How can an antibody grip a helical surface where greasy side chains lie among charged ones? This site on bacteriohemerythrin from Telmatospirillum sp. mixes leucine, valine and alanine with arginine and glutamate, so a binder has to cover nonpolar surface while accommodating charges of both signs.

Target sequence: MVTRPLMSWSPDMTVGVAMLDEEHQTLIRLINVLDAIADNGNRVSIETALSELATFAVKHFHDEESFMTRIRYSRLAEHQEQHDEFTTKVQSFLRRLAVEDHSRLVREILQYLEVWWTDHILESDKSFAIEANIA

Starting antibody Fv: VH: QVQLQESGPGLVKPSQTLSLTCTVSGYSIASFATWNWIRQHPGKGLEWIGYIFSGVFTGYNPSLKSRVTISRDTSKNQFSLKLSSVTAADTAVYYCARSYRGESYWGQGTLVTVSS VL: DVVMTQSPLSLPVTLGQPASISCRSSQSLLDSDGKTYLEWFQQRPGQSPRLLIYGVSNRASGVPDRFSGSGSGTDFTLKISRVEAEDVGVYYCYQIGVDTDTFGQGTKLEIK

Here is the predicted structure of the unmutated complex.
Amino acid sequence: MVTRPLMSWSPDMTVGVAMLDEEHQTLIRLINVLDAIADNGNRVSIETALSELATFAVKHFHDEESFMTRIRYSRLAEHQEQHDEFTTKVQSFLRRLAVEDHSRLVREILQYLEVWWTDHILESDKSFAIEANIA
Amino acid sequence: QVQLQESGPGLVKPSQTLSLTCTVSGYSIASFATWNWIRQHPGKGLEWIGYIFSGVFTGYNPSLKSRVTISRDTSKNQFSLKLSSVTAADTAVYYCARSYRGESYWGQGTLVTVSS
Amino acid sequence: DVVMTQSPLSLPVTLGQPASISCRSSQSLLDSDGKTYLEWFQQRPGQSPRLLIYGVSNRASGVPDRFSGSGSGTDFTLKISRVEAEDVGVYYCYQIGVDTDTFGQGTKLEIK
């Protein structure tokens, strides 16, 4: 049975910087990989998927903040606070998962990821693209 | 099997940076686990300093955050603590520890004295 | 930040008698996932700390069944059903938080 992916890329998510757009699509794919194994994946597979996602997100934030620094984005500090909020939340999820196995936590992580990335891309990331006059 | 060992100078002068290394054997520091630094002042209780998780994320005790850095060297299977601008109040036994599910492995601890 | 408060701070106990140590947190430790990340450590004289209990009530490997943990919300208890001479030491509760972890101040268990 084919199931619908948790997140789908849409043109509305485009920020107009090829590297950042590619990274956003990669993040969506990694979230969908985690979703696909959330109920039936073994612990190591879930831990690996989460570690890959978290590592990539940190890299993405670095790349995004570098871009915003180069364009002298007026709300860089506010945007970095959102990245810090995400990083803190994901650290907490990962540490809790490392204490005990449970599919309930994995589902909670997925719900957080879907909402956070959708909102962040469509609102905060589009904002710096608009200021840079590219999206 | 899993062994953690703290190493570094036992004596540090005030205002300098305390630098400690935890060498890990029998397990990879890149694994999905919490790698902690904890200290214990003479005659006192345990104080959590901070962690590095799977070599990616760090978290620090708010009272120490402005002075603390925890980092890793995966090629040497080590993680390290740097505590800047030390005073006599930083004199303590320093422990490194690994936490993962019901497992907690601690080093034997190393005394660091800060003396002018 | 979460503050962990232990009582009593000093606990003299007669060999063979039960002991109970209380730990109270400044805010609920019940996570949104329905779990509580509360641990108990033992530090014998001259030794490194040793994990006794994780997840409120789970004994770590090799911990005798005379040790048990219980509690929820803000109130947690470590019990020793029959104190033995080897139980002398300091006991700490510990919470794994969102950002930061916190130890209680310790309870010194002594044989009187």

Residues are numbered sequentially along each chain, and the antibody's are marked heavy or light. All structures and binding outcomes here are computer predictions, with nothing measured.

## Heavy R101L

Problem: What happens when heavy R101L replaces a charge in CDR-H3 with leucine?

Solution: The mutant is a better predicted binder than the start and is carried forward. Arginine forms a salt bridge with target D101 but also lies near the positive target R43. Leucine gives up the bridge, still rests against R43 and keeps the backbone hydrogen bond to target A98. Relief from repulsion may outweigh the lost attraction.

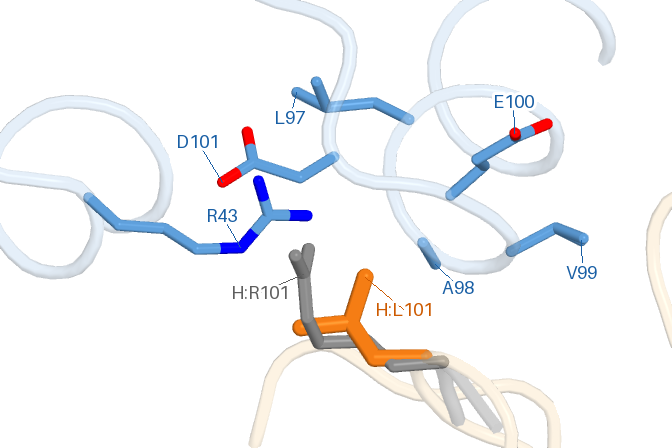
Heavy R101L near target R43, A98 and D101, with the old side chain gray, the new one orange and target residues blue. Throughout, dashed lines are the polar contacts of just the one model drawn; some don't hold up in repeat predictions, and the text doesn't count them.

## Heavy F53I

Problem: How does heavy F53I, from a ring to a branched chain in CDR-H2, fare?

Solution: It comes out far ahead in the prediction and becomes the best design so far. Phenylalanine touches target L94, R95 and A98, while isoleucine touches only L94 and R95. Elsewhere, among other shifts, heavy S54 gains a hydrogen bond to target S51 and heavy L101 reaches target V99. The smaller side chain may let the loops settle more comfortably.

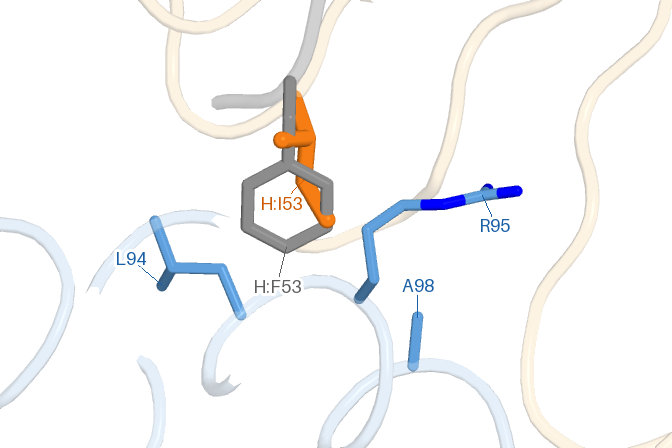
Heavy F53I with target L94, R95 and A98.

## Heavy S54V

Problem: What does heavy S54V do at the neighboring position?

Solution: Predicted binding is about the same, and the mutation is set aside. Serine's hydrogen bond to target S51 gives way to valine's packing against S51 and target L94. The polar and nonpolar contacts seem to be of similar worth.

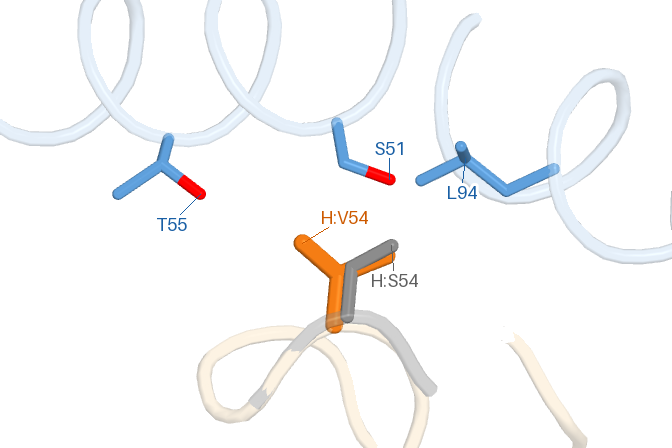
Heavy S54V with target S51, T55 and L94.

## Heavy S54V, light D33N and light T100S

Problem: What if heavy S54V is combined with light D33N and light T100S?

Solution: This mutant is a better predicted binder, and all three mutations are carried forward. Valine again lies against target S51 and L94. In CDR-L1, light N33 stays against target R96, losing aspartate's salt bridge to it but also removing a negative charge near target E100. Light position 100 makes no steady contact before or after. Since heavy S54V alone changes little, relief from repulsion is a plausible contributor, but neither light mutation is tested separately.

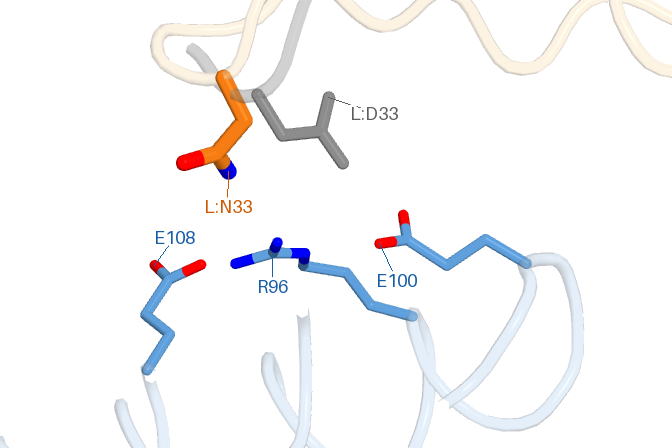
Light D33N with target R96, E100 and E108.

## Heavy Y51F

Problem: What follows when heavy Y51F removes a hydroxyl from CDR-H2?

Solution: The mutant draws level with the best design so far in the prediction and is not kept. Tyrosine hydrogen-bonds to target Q91 and leans on target R95, whereas phenylalanine packs against both. The backbone of light V98 also picks up a hydrogen bond to Q91. The hydroxyl appears dispensable, perhaps because Q91 finds another partner.

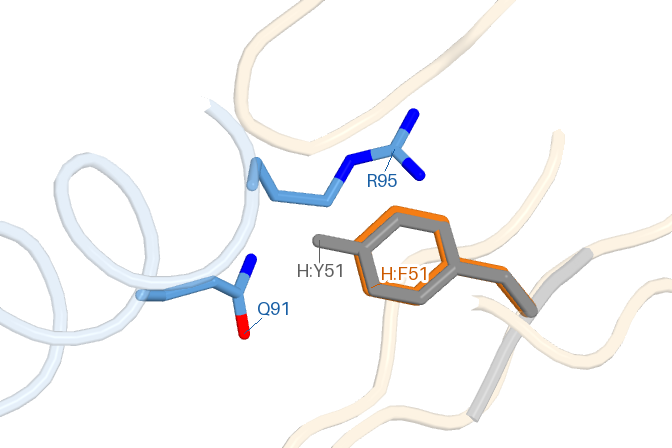
Heavy Y51F with target Q91 and R95.

## Heavy F57M

Problem: How does heavy F57M, which puts a flexible chain in place of a CDR-H2 ring, compare?

Solution: It is a poorer predicted binder and is dropped. Phenylalanine spans two helices, touching target A54 and V58 on one and T87, V90, Q91 and L94 on the other. Methionine holds only the second group, which suggests that a broad ring covers this patch better than a slender chain.

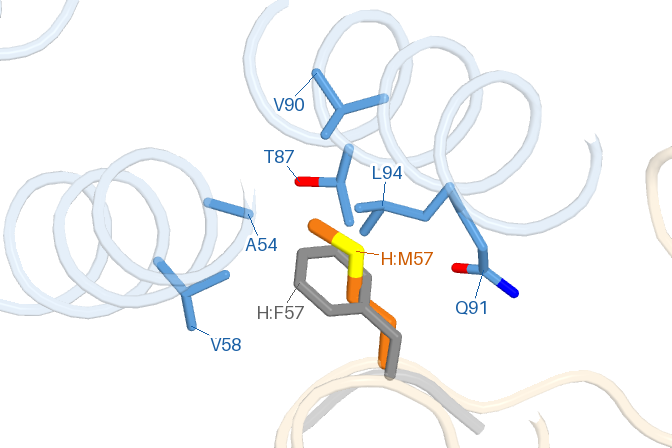
Heavy F57M with target A54, V58, T87, V90, Q91 and L94.

## Heavy I53T

Problem: What is the effect of heavy I53T, which keeps the branch and adds a hydroxyl?

Solution: The mutant falls far behind in the prediction, so isoleucine stays. Isoleucine sits against target L94, but with threonine the complex cannot be modelled reliably, leaving the new contacts unknown. Given the gain from heavy F53I, the position probably suits a medium-sized nonpolar group, and threonine may be too short or too polar.

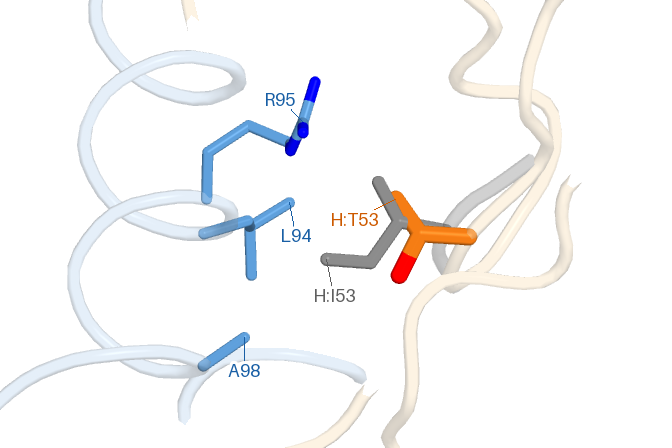
Heavy I53T with target L94, R95 and A98.

## Heavy T34W, heavy Y51V and light D101T

Problem: What do heavy T34W, heavy Y51V and light D101T do together?

Solution: They give a much poorer predicted binder, and none is retained. All three original residues meet target R95: heavy T34 grazes it, heavy Y51 lies against it, and light D101 forms a salt bridge with it. The mutant adds bulk, removes a ring and removes a charge around that one arginine. No dependable arrangement emerges, and this mutant alone cannot show which mutation is responsible.

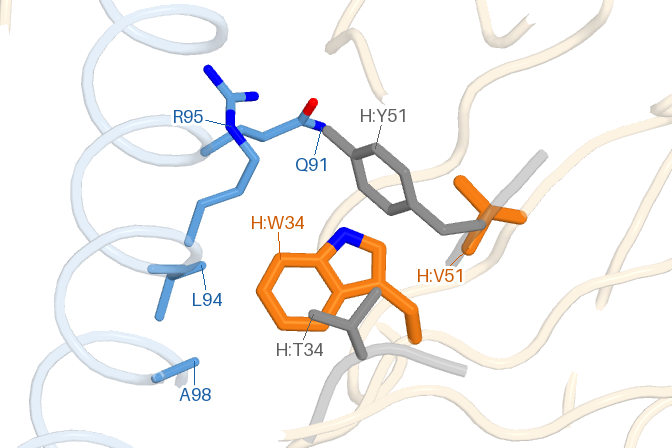
Heavy T34W and heavy Y51V with target Q91, L94, R95 and A98.

## Heavy T34Y

Problem: What happens when heavy T34Y enlarges a CDR-H1 side chain?

Solution: It comes out far behind in the prediction and is discarded. Threonine only brushes target R95 and A98, while tyrosine packs on both and hydrogen-bonds to the R95 backbone. However, heavy Y51 and the heavy T58 backbone lose their hydrogen bonds to target Q91. The ring may win its own contacts by pushing CDR-H2 out of place.

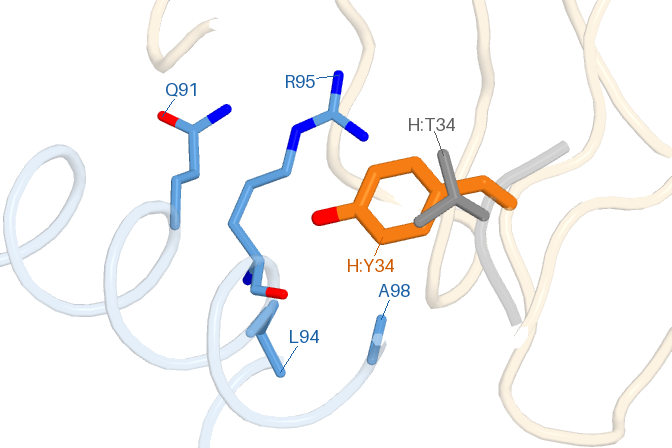
Heavy T34Y with target Q91, L94, R95 and A98.

## Heavy Y100L

Problem: How does heavy Y100L, a nonpolar replacement in CDR-H3, fare?

Solution: Predicted binding is essentially unchanged, and the best design so far stands. Tyrosine hydrogen-bonds to target R43 and E47, whereas leucine touches target A98 instead. Those hydrogen bonds may add little, since water can also satisfy charged groups at a protein's surface.

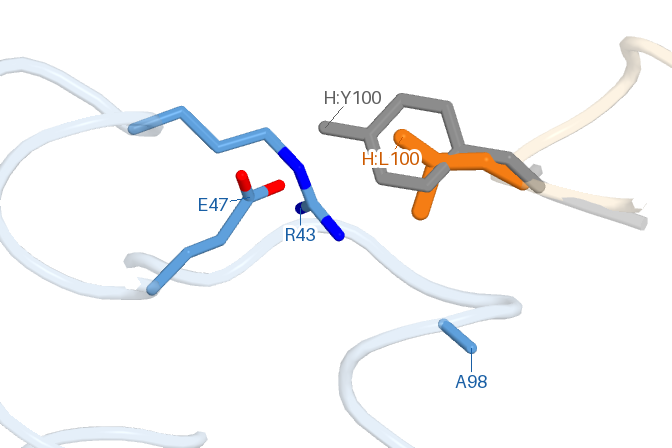
Heavy Y100L with target R43, E47 and A98.

## Heavy F32N

Problem: What comes of heavy F32N, which places an amide in CDR-H1?

Solution: The mutant is a far poorer predicted binder and is left behind. Phenylalanine covers target L94, L97 and A98 and touches target E47. With asparagine, the placement of the antibody becomes uncertain. A small polar group is probably unable to shield this largely hydrophobic patch.

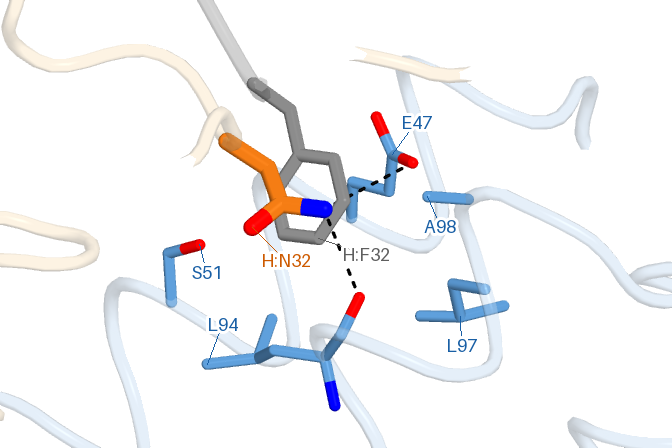
Heavy F32N with target E47, S51, L94, L97 and A98.

## Light K35H

Problem: What does light K35H change in CDR-L1?

Solution: The prediction is about even, so lysine remains. In the best design so far, lysine makes only glancing contact with target E100, and histidine forms a hydrogen bond to it. The new bond brings no evident benefit, suggesting that this position matters little.

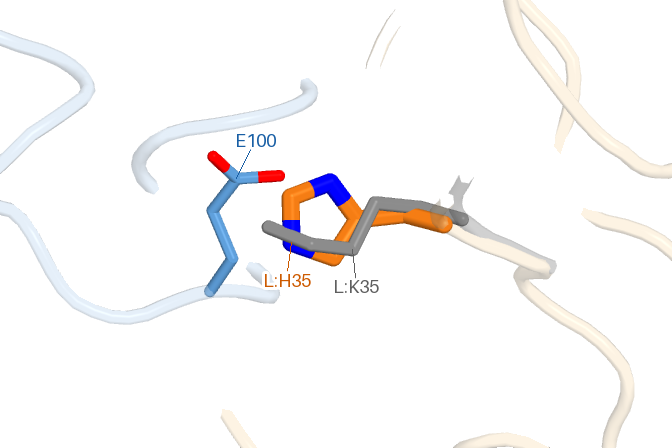
Light K35H with target E100.

## Heavy Y100R

Problem: What if heavy Y100R brings a positive charge into CDR-H3?

Solution: It comes out neither ahead nor behind in the prediction and is not adopted. In place of tyrosine's hydrogen bonds, arginine forms a salt bridge with target E47 while sitting close to target R43. Attraction and repulsion may cancel, though the similar result with leucine suggests that the position is simply tolerant.

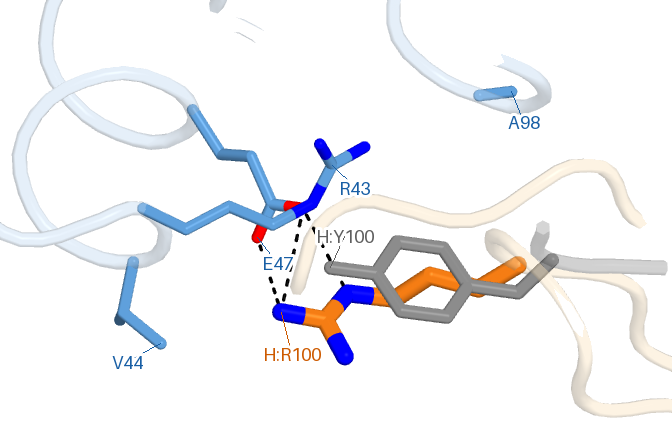
Heavy Y100R with target R43, V44, E47 and A98.

## Heavy F57H

Problem: How does heavy F57H, exchanging one aromatic ring for another, compare?

Solution: The mutant is a much poorer predicted binder, and phenylalanine is retained. Histidine still touches target A54, Q91 and L94 but loses V58, T87 and V90. Taken with the methionine result, this suggests that the patch needs both breadth and hydrophobicity, which the smaller, more polar ring supplies poorly.

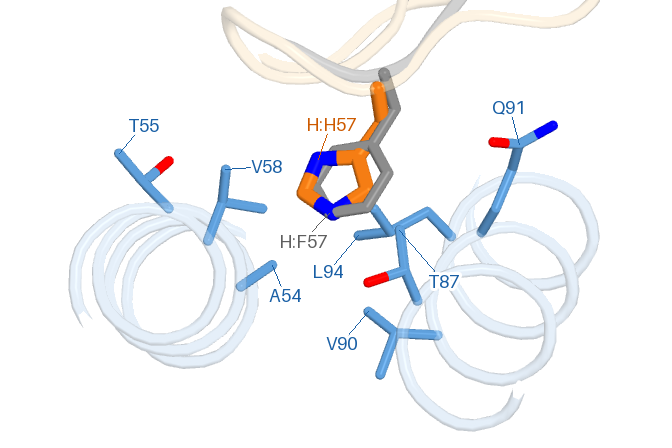
Heavy F57H with target A54, V58, T87, V90, Q91 and L94.

## Heavy F32Y, heavy L101F and light D101T

Problem: What results from combining heavy F32Y, heavy L101F and light D101T?

Solution: The combination lands far behind in the prediction and is not carried forward. It adds a hydroxyl to the ring covering target L94 and L97, enlarges the side chain beside target R43 and V99, and removes the charge paired with target R95. Any of these could be costly, but with no reliable model of the complex and no separate tests, the cause stays open.

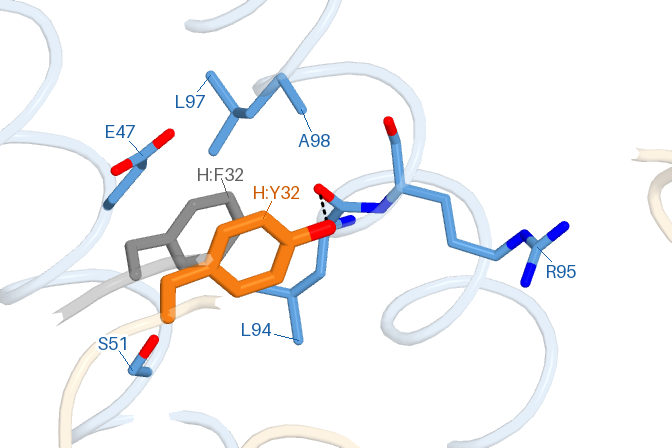
Heavy F32Y with target E47, S51, L94, R95, L97 and A98.

## Heavy Y51V

Problem: What does heavy Y51V do on its own?

Solution: It gives a far poorer predicted binder and is not kept. Valine still touches target R95 but no longer reaches target Q91. Phenylalanine, which also lacks the hydroxyl, is tolerated, so the ring's size and reach are probably what count. This mutation could by itself account for the setback of the earlier triple mutant containing it, although its partners may be harmful too.

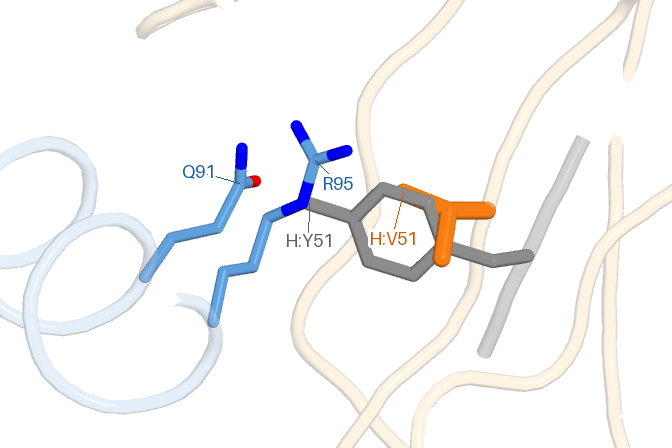
Heavy Y51V with target Q91 and R95.

## What the target wants

The best design overall carries heavy R101L, F53I and S54V with light D33N and T100S, and is a far better predicted binder than the start.

Final sequence: VH: QVQLQESGPGLVKPSQTLSLTCTVSGYSIASFATWNWIRQHPGKGLEWIGYIIVGVFTGYNPSLKSRVTISRDTSKNQFSLKLSSVTAADTAVYYCARSYLGESYWGQGTLVTVSS VL: DVVMTQSPLSLPVTLGQPASISCRSSQSLLDSNGKTYLEWFQQRPGQSPRLLIYGVSNRASGVPDRFSGSGSGTDFTLKISRVEAEDVGVYYCYQIGVDSDTFGQGTKLEIK

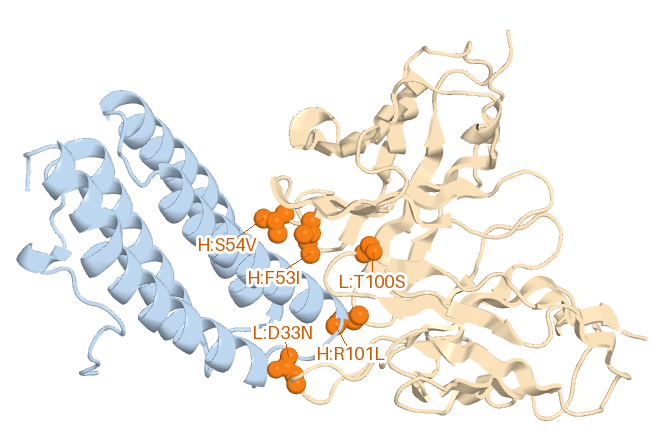
The whole final complex, with the target pale blue, the binder pale orange and side chains that differ from the start as orange spheres.

The predictions favor a well-fitted hydrophobic core around target L94. Heavy F32 and F57 supply broad nonpolar rings, the latter bridging two helices, and heavy position 53 does best with isoleucine. Heavy position 51 appears to need a ring that reaches target Q91 and R95, with the hydroxyl optional. The heavy T58 backbone also bonds to Q91, and light D101 pairs with R95, though that salt bridge is never tested in isolation.

Where the target mixes its charges, the predictions favor leucine over arginine at heavy position 101 and, less certainly, a neutral residue at light position 33. Heavy positions 54 and 100 and light position 35 tolerate the alternatives tried. The changes to avoid are smaller polar side chains at heavy 32, 53 or 57, loss of the ring at heavy 51 or 57, and added bulk at heavy 34.